How does a binder grip a helix that offers greasy side chains with charged ones close by? That is the problem at this site on a PIN domain-containing protein. Hydrophobic surface is favorable to bury, but covered charges and backbone groups need partners to replace the water they lose.

The target: MHSIQTPPSHSHHDGEKDTPTADIVETRLWIDEHNWLYDILKSPANQAPTFRFPDLISACVTSTLSSSEGARALFDYLGIQLVLRDPATARRREAMWRPQYEQLQALQRSPANQHPNPKFQLDQLTTAAVALCRQADPSGTLVLKYARLNMVQRATVRSVASQD

Our starting minibinder, 66 residues long: QLDEDLSDAELRALMERAEEEIRAVYRRMREQGSFSYRSNSSYAEVDQYDRLRQLYQEAYRLLRRR

The predicted pose of the binder on its target:
Amino acid sequence: MHSIQTPPSHSHHDGEKDTPTADIVETRLWIDEHNWLYDILKSPANQAPTFRFPDLISACVTSTLSSSEGARALFDYLGIQLVLRDPATARRREAMWRPQYEQLQALQRSPANQHPNPKFQLDQLTTAAVALCRQADPSGTLVLKYARLNMVQRATVRSVASQD
Amino acid sequence: QLDEDLSDAELRALMERAEEEIRAVYRRMREQGSFSYRSNSSYAEVDQYDRLRQLYQEAYRLLRRR
Repeated sequence: MHSIQTPPSHSHHDGEKDTPTADIVETRLWIDEHNWLYDILKSPANQAPTFRFPDLISACVTSTLSSSEGARALFDYLGIQLVLRDPATARRREAMWRPQYEQLQALQRSPANQHPNPKFQLDQLTTAAVALCRQADPSGTLVLKYARLNMVQRATVRSVASQD
Repeated sequence: QLDEDLSDAELRALMERAEEEIRAVYRRMREQGSFSYRSNSSYAEVDQYDRLRQLYQEAYRLLRRR
């Protein structure tokens, strides 16, 4: 009995279903890394599909943490390079995908975040993940690759969920 | 705490030396297992790391004001 009917399409009178919780969360990013991602956003290479800013930030997290040494590289960057930047540098409010945000939260809470005082903050971890990607591939090709892999993974999760 | 009469060149040289020393101290703290709940770093190394960061940042602020 499904209910669906009319036009013979079945899915749209399901409007009484719970709307999924938003998978996008607010984050912050330091200005230099924001500007580098914005250049990638505008790049001719960002097409078919065209990724948006949350896809690019999240791709940097996935890329950085794809290696077994990724968390160590992240904290080395934080403790050696990021701590030398001007603490008054501008930040930008942005959005990112929840799974990658939660990976950063786990790292922030982990024993690896042991800087004596203060501990590294979430916007610093996000910025470091982007900075490491810029160092690895300033062209942004690697970022776009991981944005596509994340997109495929999200589509796979939606497909599995719809089969219940 | 830095002498404000240091030249721009002296301040930049100081920043380069501080950054090099920060890298060395951080590496030693990491090798001693500073990522555990019980730190293996001595108070002296933590103090040295923090002092070097402050020195670098003070030199940077002086250069920016000029």

The target's helical stretch presents I80, V83 and L84, flanked by R72, D76 and a loop carrying R85 and D86. Another loop supplies Q114, H115 and P116. The binder faces them with two helices. All structures and outcomes here are computed, not measured. Each design is compared with the baseline, the best so far, initially the starting sequence.

## Position 19

Would you expect E to A at position 19 to loosen the binder's hold? No, the predicted hold is about the same. In the first helix, E19 rests against target L84, which alanine only grazes. That contact seems dispensable, and the baseline stays.

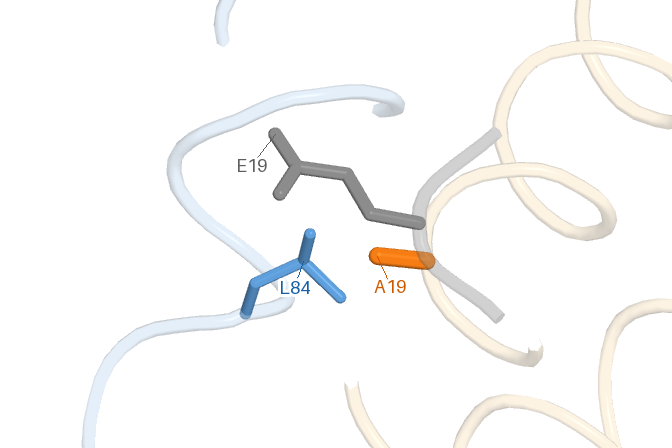
E to A at position 19 beside target L84, with the old side chain gray, the new one orange and target residues blue. Dashes in these pictures mark polar contacts in a single prediction; a bond that most other predictions lack is treated as absent in the text.

## Positions 23, 30 and 57

Do R to M at position 23, R to Q at 30 and Q to M at 57 cost us anything? Yes, predicted binding drops, and no reliable pose emerges. In the baseline, R23 lies against target I80, while R30 forms a salt bridge with D76 despite nearby R72. Losing that bridge may hurt, but the mutations cannot be separated.

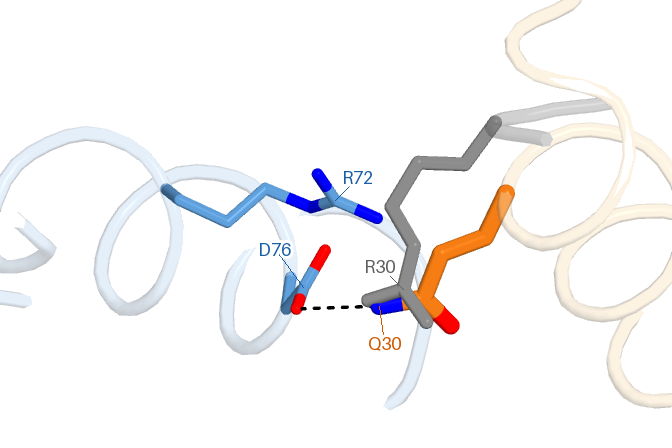
R to Q at position 30, with target R72 and D76.

## Position 22

Is the design with I to H at position 22 a stronger binder? Yes, it is predicted to be far stronger, and becomes the baseline. Isoleucine touches target L84, whereas histidine reaches I80 too. Elsewhere, binder Y26 gains a hydrogen bond to D76, Q57 gains one to the R85 backbone, and R53 meets L84. The flat, polar ring may let both helices settle more snugly.

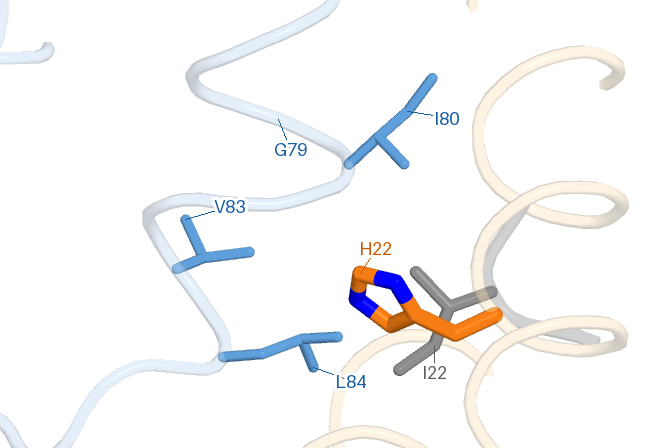
I to H at position 22, with target G79, I80, V83 and L84.

## Positions 23, 26 and 56

Should R to L at position 23, Y to L at 26 and Y to I at 56 loosen the hold? Yes, sharply, in a prediction that finds no convincing pose. Binder Y26 normally covers target G79 and I80 while hydrogen bonding to D76 and the F75 backbone. Leucine cannot make those bonds, though changing R23 against I80 and Y56 against L84 may also contribute.

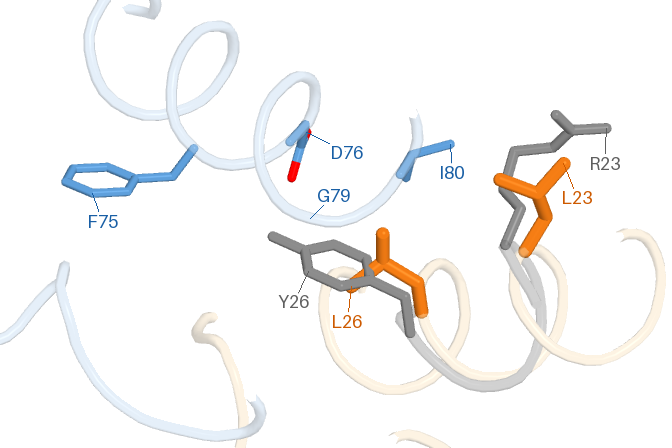
Y to L at position 26 and R to L at 23, with target F75, D76, G79 and I80.

## Position 22 again

Does H to F at position 22 cost us binding? Yes, the predicted binding is weaker. Phenylalanine still touches target I80 and L84, and adds V83, so the contacts alone don't explain the loss. Histidine's smaller, polar ring may simply fit better, and we keep it.

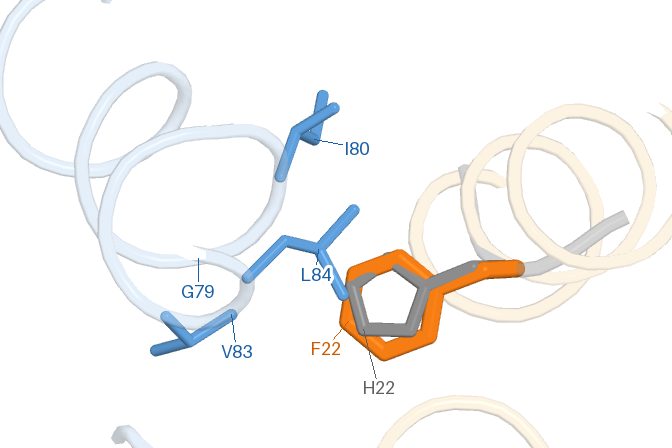
H to F at position 22, with target G79, I80, V83 and L84.

## Position 56

Does Y to N at position 56 make a stronger binder? No, it is predicted to be far weaker. Asparagine, in the second helix, still touches target L84. However, binder H22 loses I80 and F35 loses Q114 and H115, while Q57 and Y60 gain contacts around the R85 loop. Tyrosine's broad ring probably helps seat the whole binder.

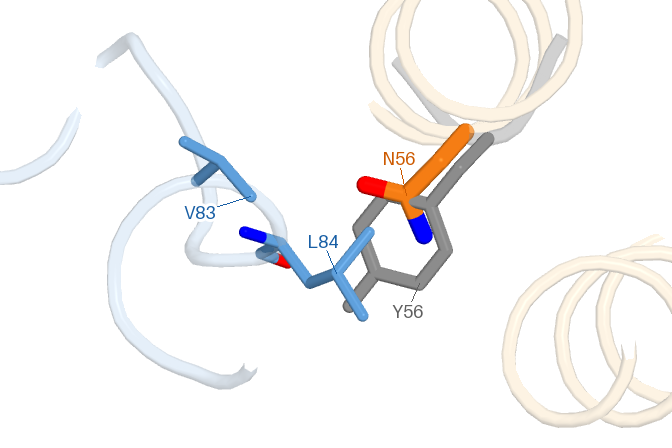
Y to N at position 56 near target V83 and L84, with the old binder laid onto the new pose.

## Positions 14, 27 and 46

Would you expect L to I at position 14, R to L at 27 and V to I at 46 to loosen the hold? No, the modelled hold tightens, and all three enter the baseline. Position 14 makes no lasting target contact, and 27 only brushes I80 either way. The longer I46 sits against target P116, which valine scarcely reaches. That hydrophobic contact is a plausible cause, though it is not tested alone.

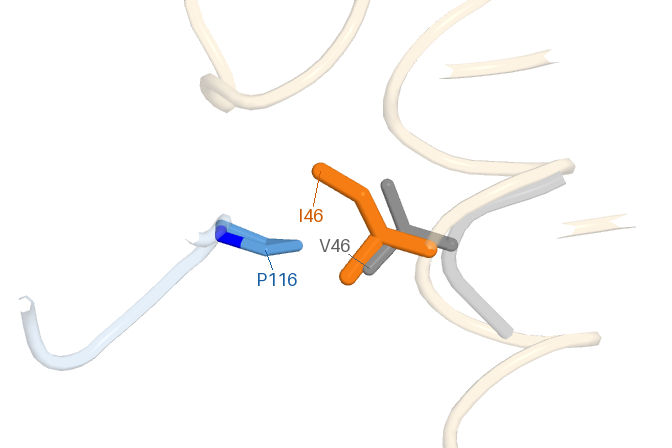
V to I at position 46, with target P116.

## Positions 35, 46, 49 and 56

Is there a price for F to T at position 35, I to F at 46, Y to H at 49 and Y to N at 56? Yes, a large predicted loss of binding, with the pose left uncertain. In the baseline, F35, I46 and Y49 surround target P116, and Y49 hydrogen bonds to the G79 backbone. Reshaping that cluster may hurt, but N56 is already damaging alone.

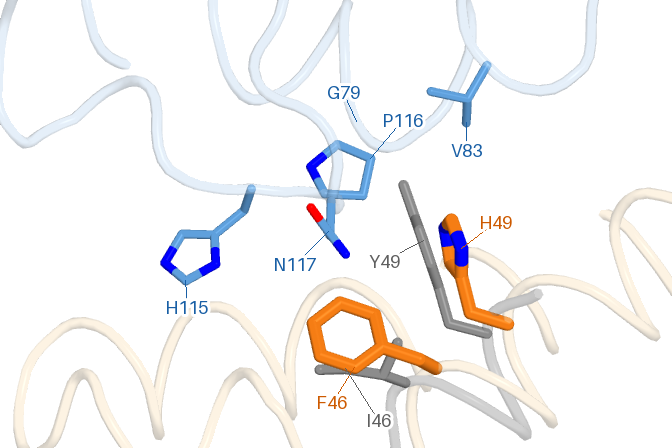
Y to H at position 49 and I to F at 46, with target G79, V83, H115, P116 and N117.

## Position 31

Is the design with E to D at position 31 stronger? No, its predicted binding is equivalent. Glutamate has no persistent target contact, and aspartate only skims R72. Opposite charges this loosely associated seem to add little, so E31 stays.

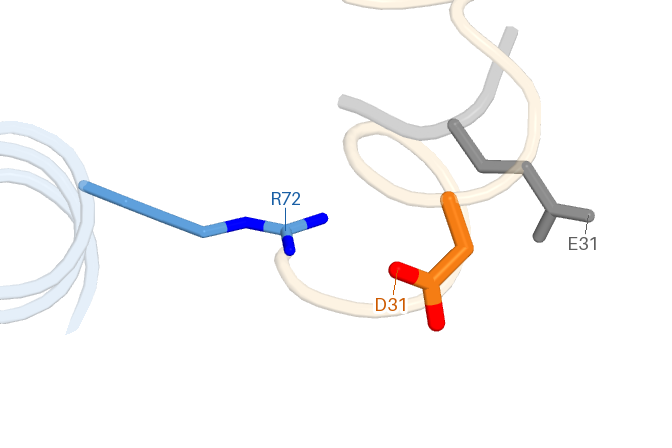
E to D at position 31, with target R72.

## Positions 19, 23 and 35

Will E to Q at position 19, R to F at 23 and F to L at 35 loosen the hold? Yes, the computed hold is much looser. Q19 and F23 still meet target L84 and I80, but L35, in the binder's loop, loses P116 and hardly reaches Q114. The binder shifts, and its Y26 loses the bond to the F75 backbone. The missing ring at 35 is one suspect among three.

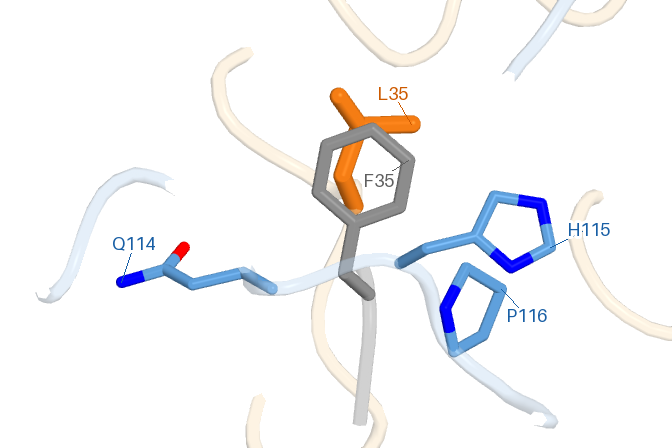
F to L at position 35, with target Q114, H115 and P116.

## Positions 30, 49 and 57

Do R to D at position 30, Y to T at 49 and Q to D at 57 cost us anything? Yes, predicted binding falls steeply, with no dependable pose. D30 would set a negative charge by target D76, and T49 is probably too short to reach G79. Binder Q57 hydrogen bonds to the backbone of V83, L84 and R85, but aspartate is shorter and lacks its amide donor. Any of these could contribute.

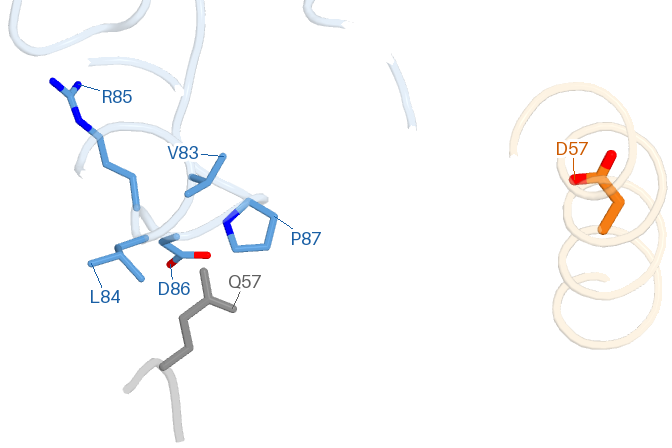
Q to D at position 57, laid onto the earlier design's pose beside target V83 through P87.

## Positions 19, 26 and 30

Do E to W at position 19, Y to W at 26 and R to Q at 30 give a stronger binder? No, the prediction is far weaker, and the binder finds no clear placement. Tryptophan may crowd target L84 from position 19. At 26 it lacks tyrosine's hydroxyl, and Q30 cannot form the salt bridge, so target D76 could lose its partners.

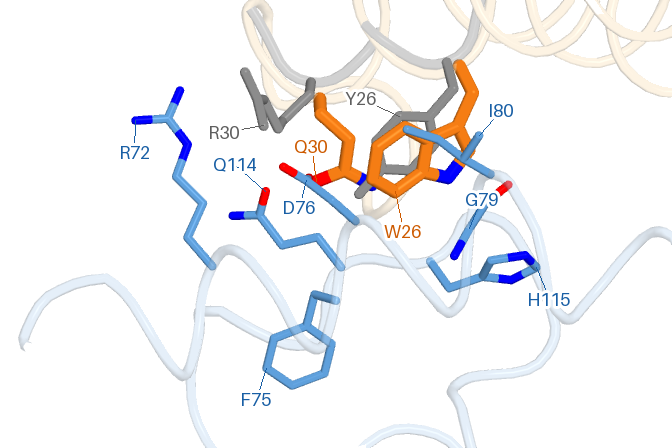
Y to W at position 26 and R to Q at 30, laid onto the earlier design's pose near target R72, F75, D76, G79 and I80.

## Position 25

Would you expect V to T at position 25 to loosen the hold? No, the predicted hold barely changes. These similarly shaped residues both stay clear of the target. Binder Y49 gains contact with H115, without evident benefit, and we keep V25.

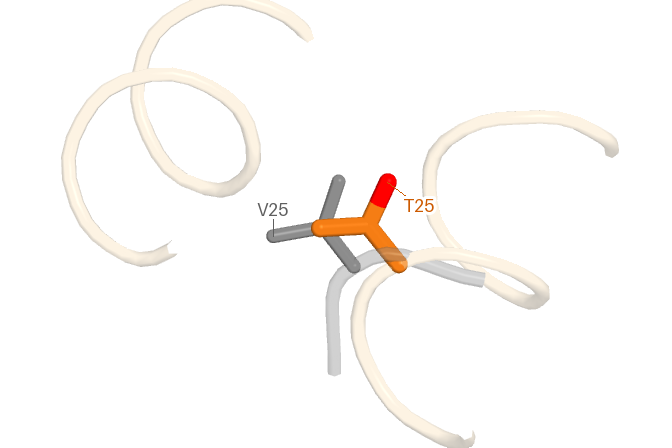
V to T at position 25, with no target residue close enough to draw.

## Positions 19, 23, 62 and 64

Do E to A at position 19, R to K at 23, L to I at 62 and R to K at 64 cost us binding? No, predicted binding improves, and all four join the baseline. The lysines preserve the contact with target I80 and the salt bridge with D86. A19 eases off L84, position 62 stays off the target, and binder Y49 gains H115. Similar changes at A19 and Y49 brought no benefit earlier, so the contacts leave this gain unexplained.

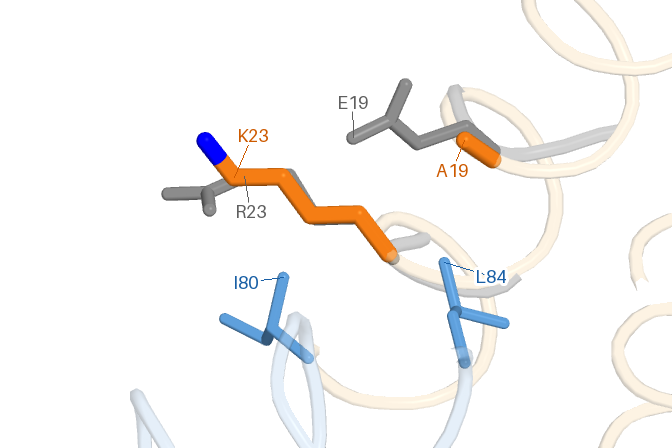
R to K at position 23 and E to A at 19, with target I80 and L84.

## Positions 1, 2 and 4

Is the design with Q to G at position 1, L to V at 2 and E to P at 4 stronger? No, it is predicted to bind about equally. This tail has no stable contact with the target before or after, and the baseline stands.

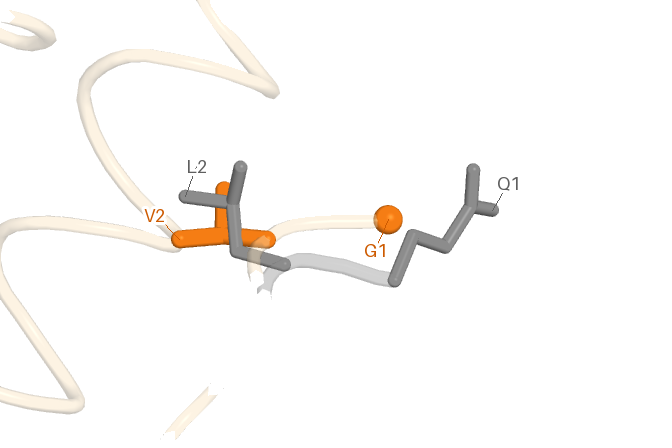
Q to G at position 1 and L to V at 2, with no target residue close enough to draw.

## Positions 19, 26, 35 and 57

Should A to L at position 19, Y to D at 26, F to M at 35 and Q to L at 57 loosen the hold? Yes, greatly, according to a prediction with no trustworthy pose. D26 would bring like charge toward target D76, and L57's side chain cannot hydrogen bond to the backbone around L84. The ring of F35 against Q114 goes too, so no single mutation takes the blame.

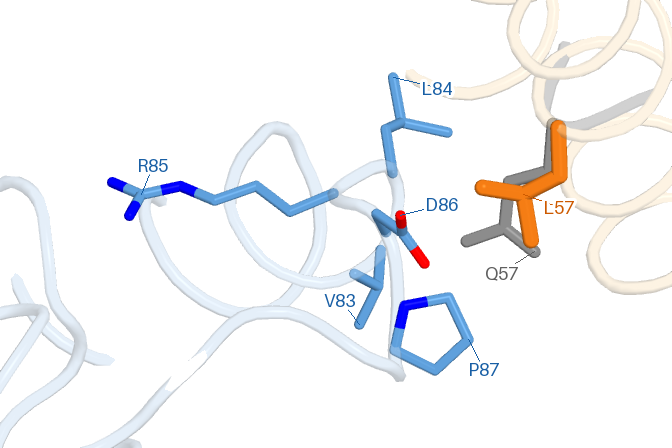
Q to L at position 57, laid onto the earlier design's pose beside target V83 through P87.

## What the target wants

The best design carries H22, then I14, L27 and I46, then A19, K23, I62 and K64. It is predicted to bind far better than the start, with a confidently modelled interface.

Its sequence: QLDEDLSDAELRAIMERAAEEHKAVYLRMREQGSFSYRSNSSYAEIDQYDRLRQLYQEAYRILKRR

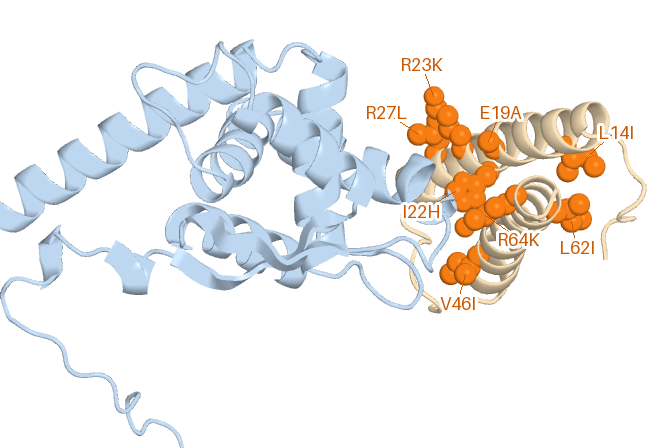
The final complex, with the target pale blue, the binder pale orange and side chains that differ from the start as orange spheres.

So what do the predictions favor? Single mutations give the clearest answers: histidine over isoleucine or phenylalanine at binder position 22, against target I80 and L84, and tyrosine over asparagine at 56, against L84.

The rest is inferred from contacts and grouped mutations. The predictions favor side chains that both cover the target helix and hydrogen bond to its backbone: Y26 at F75, Y49 at G79 and Q57 around L84. Positive charges at 30 and 64 pair with target D76 and D86, while the long chains of K23 and R53 lie over the greasy patch. Toward the target's Q114 to P116 loop, they favor an aromatic ring at 35 and isoleucine at 46.

They disfavor designs that shrink the interface aromatics, remove those hydrogen bonds or bring acids toward D76. Binder positions 19, 25 and 31 and the tail tolerate the modest changes tried there.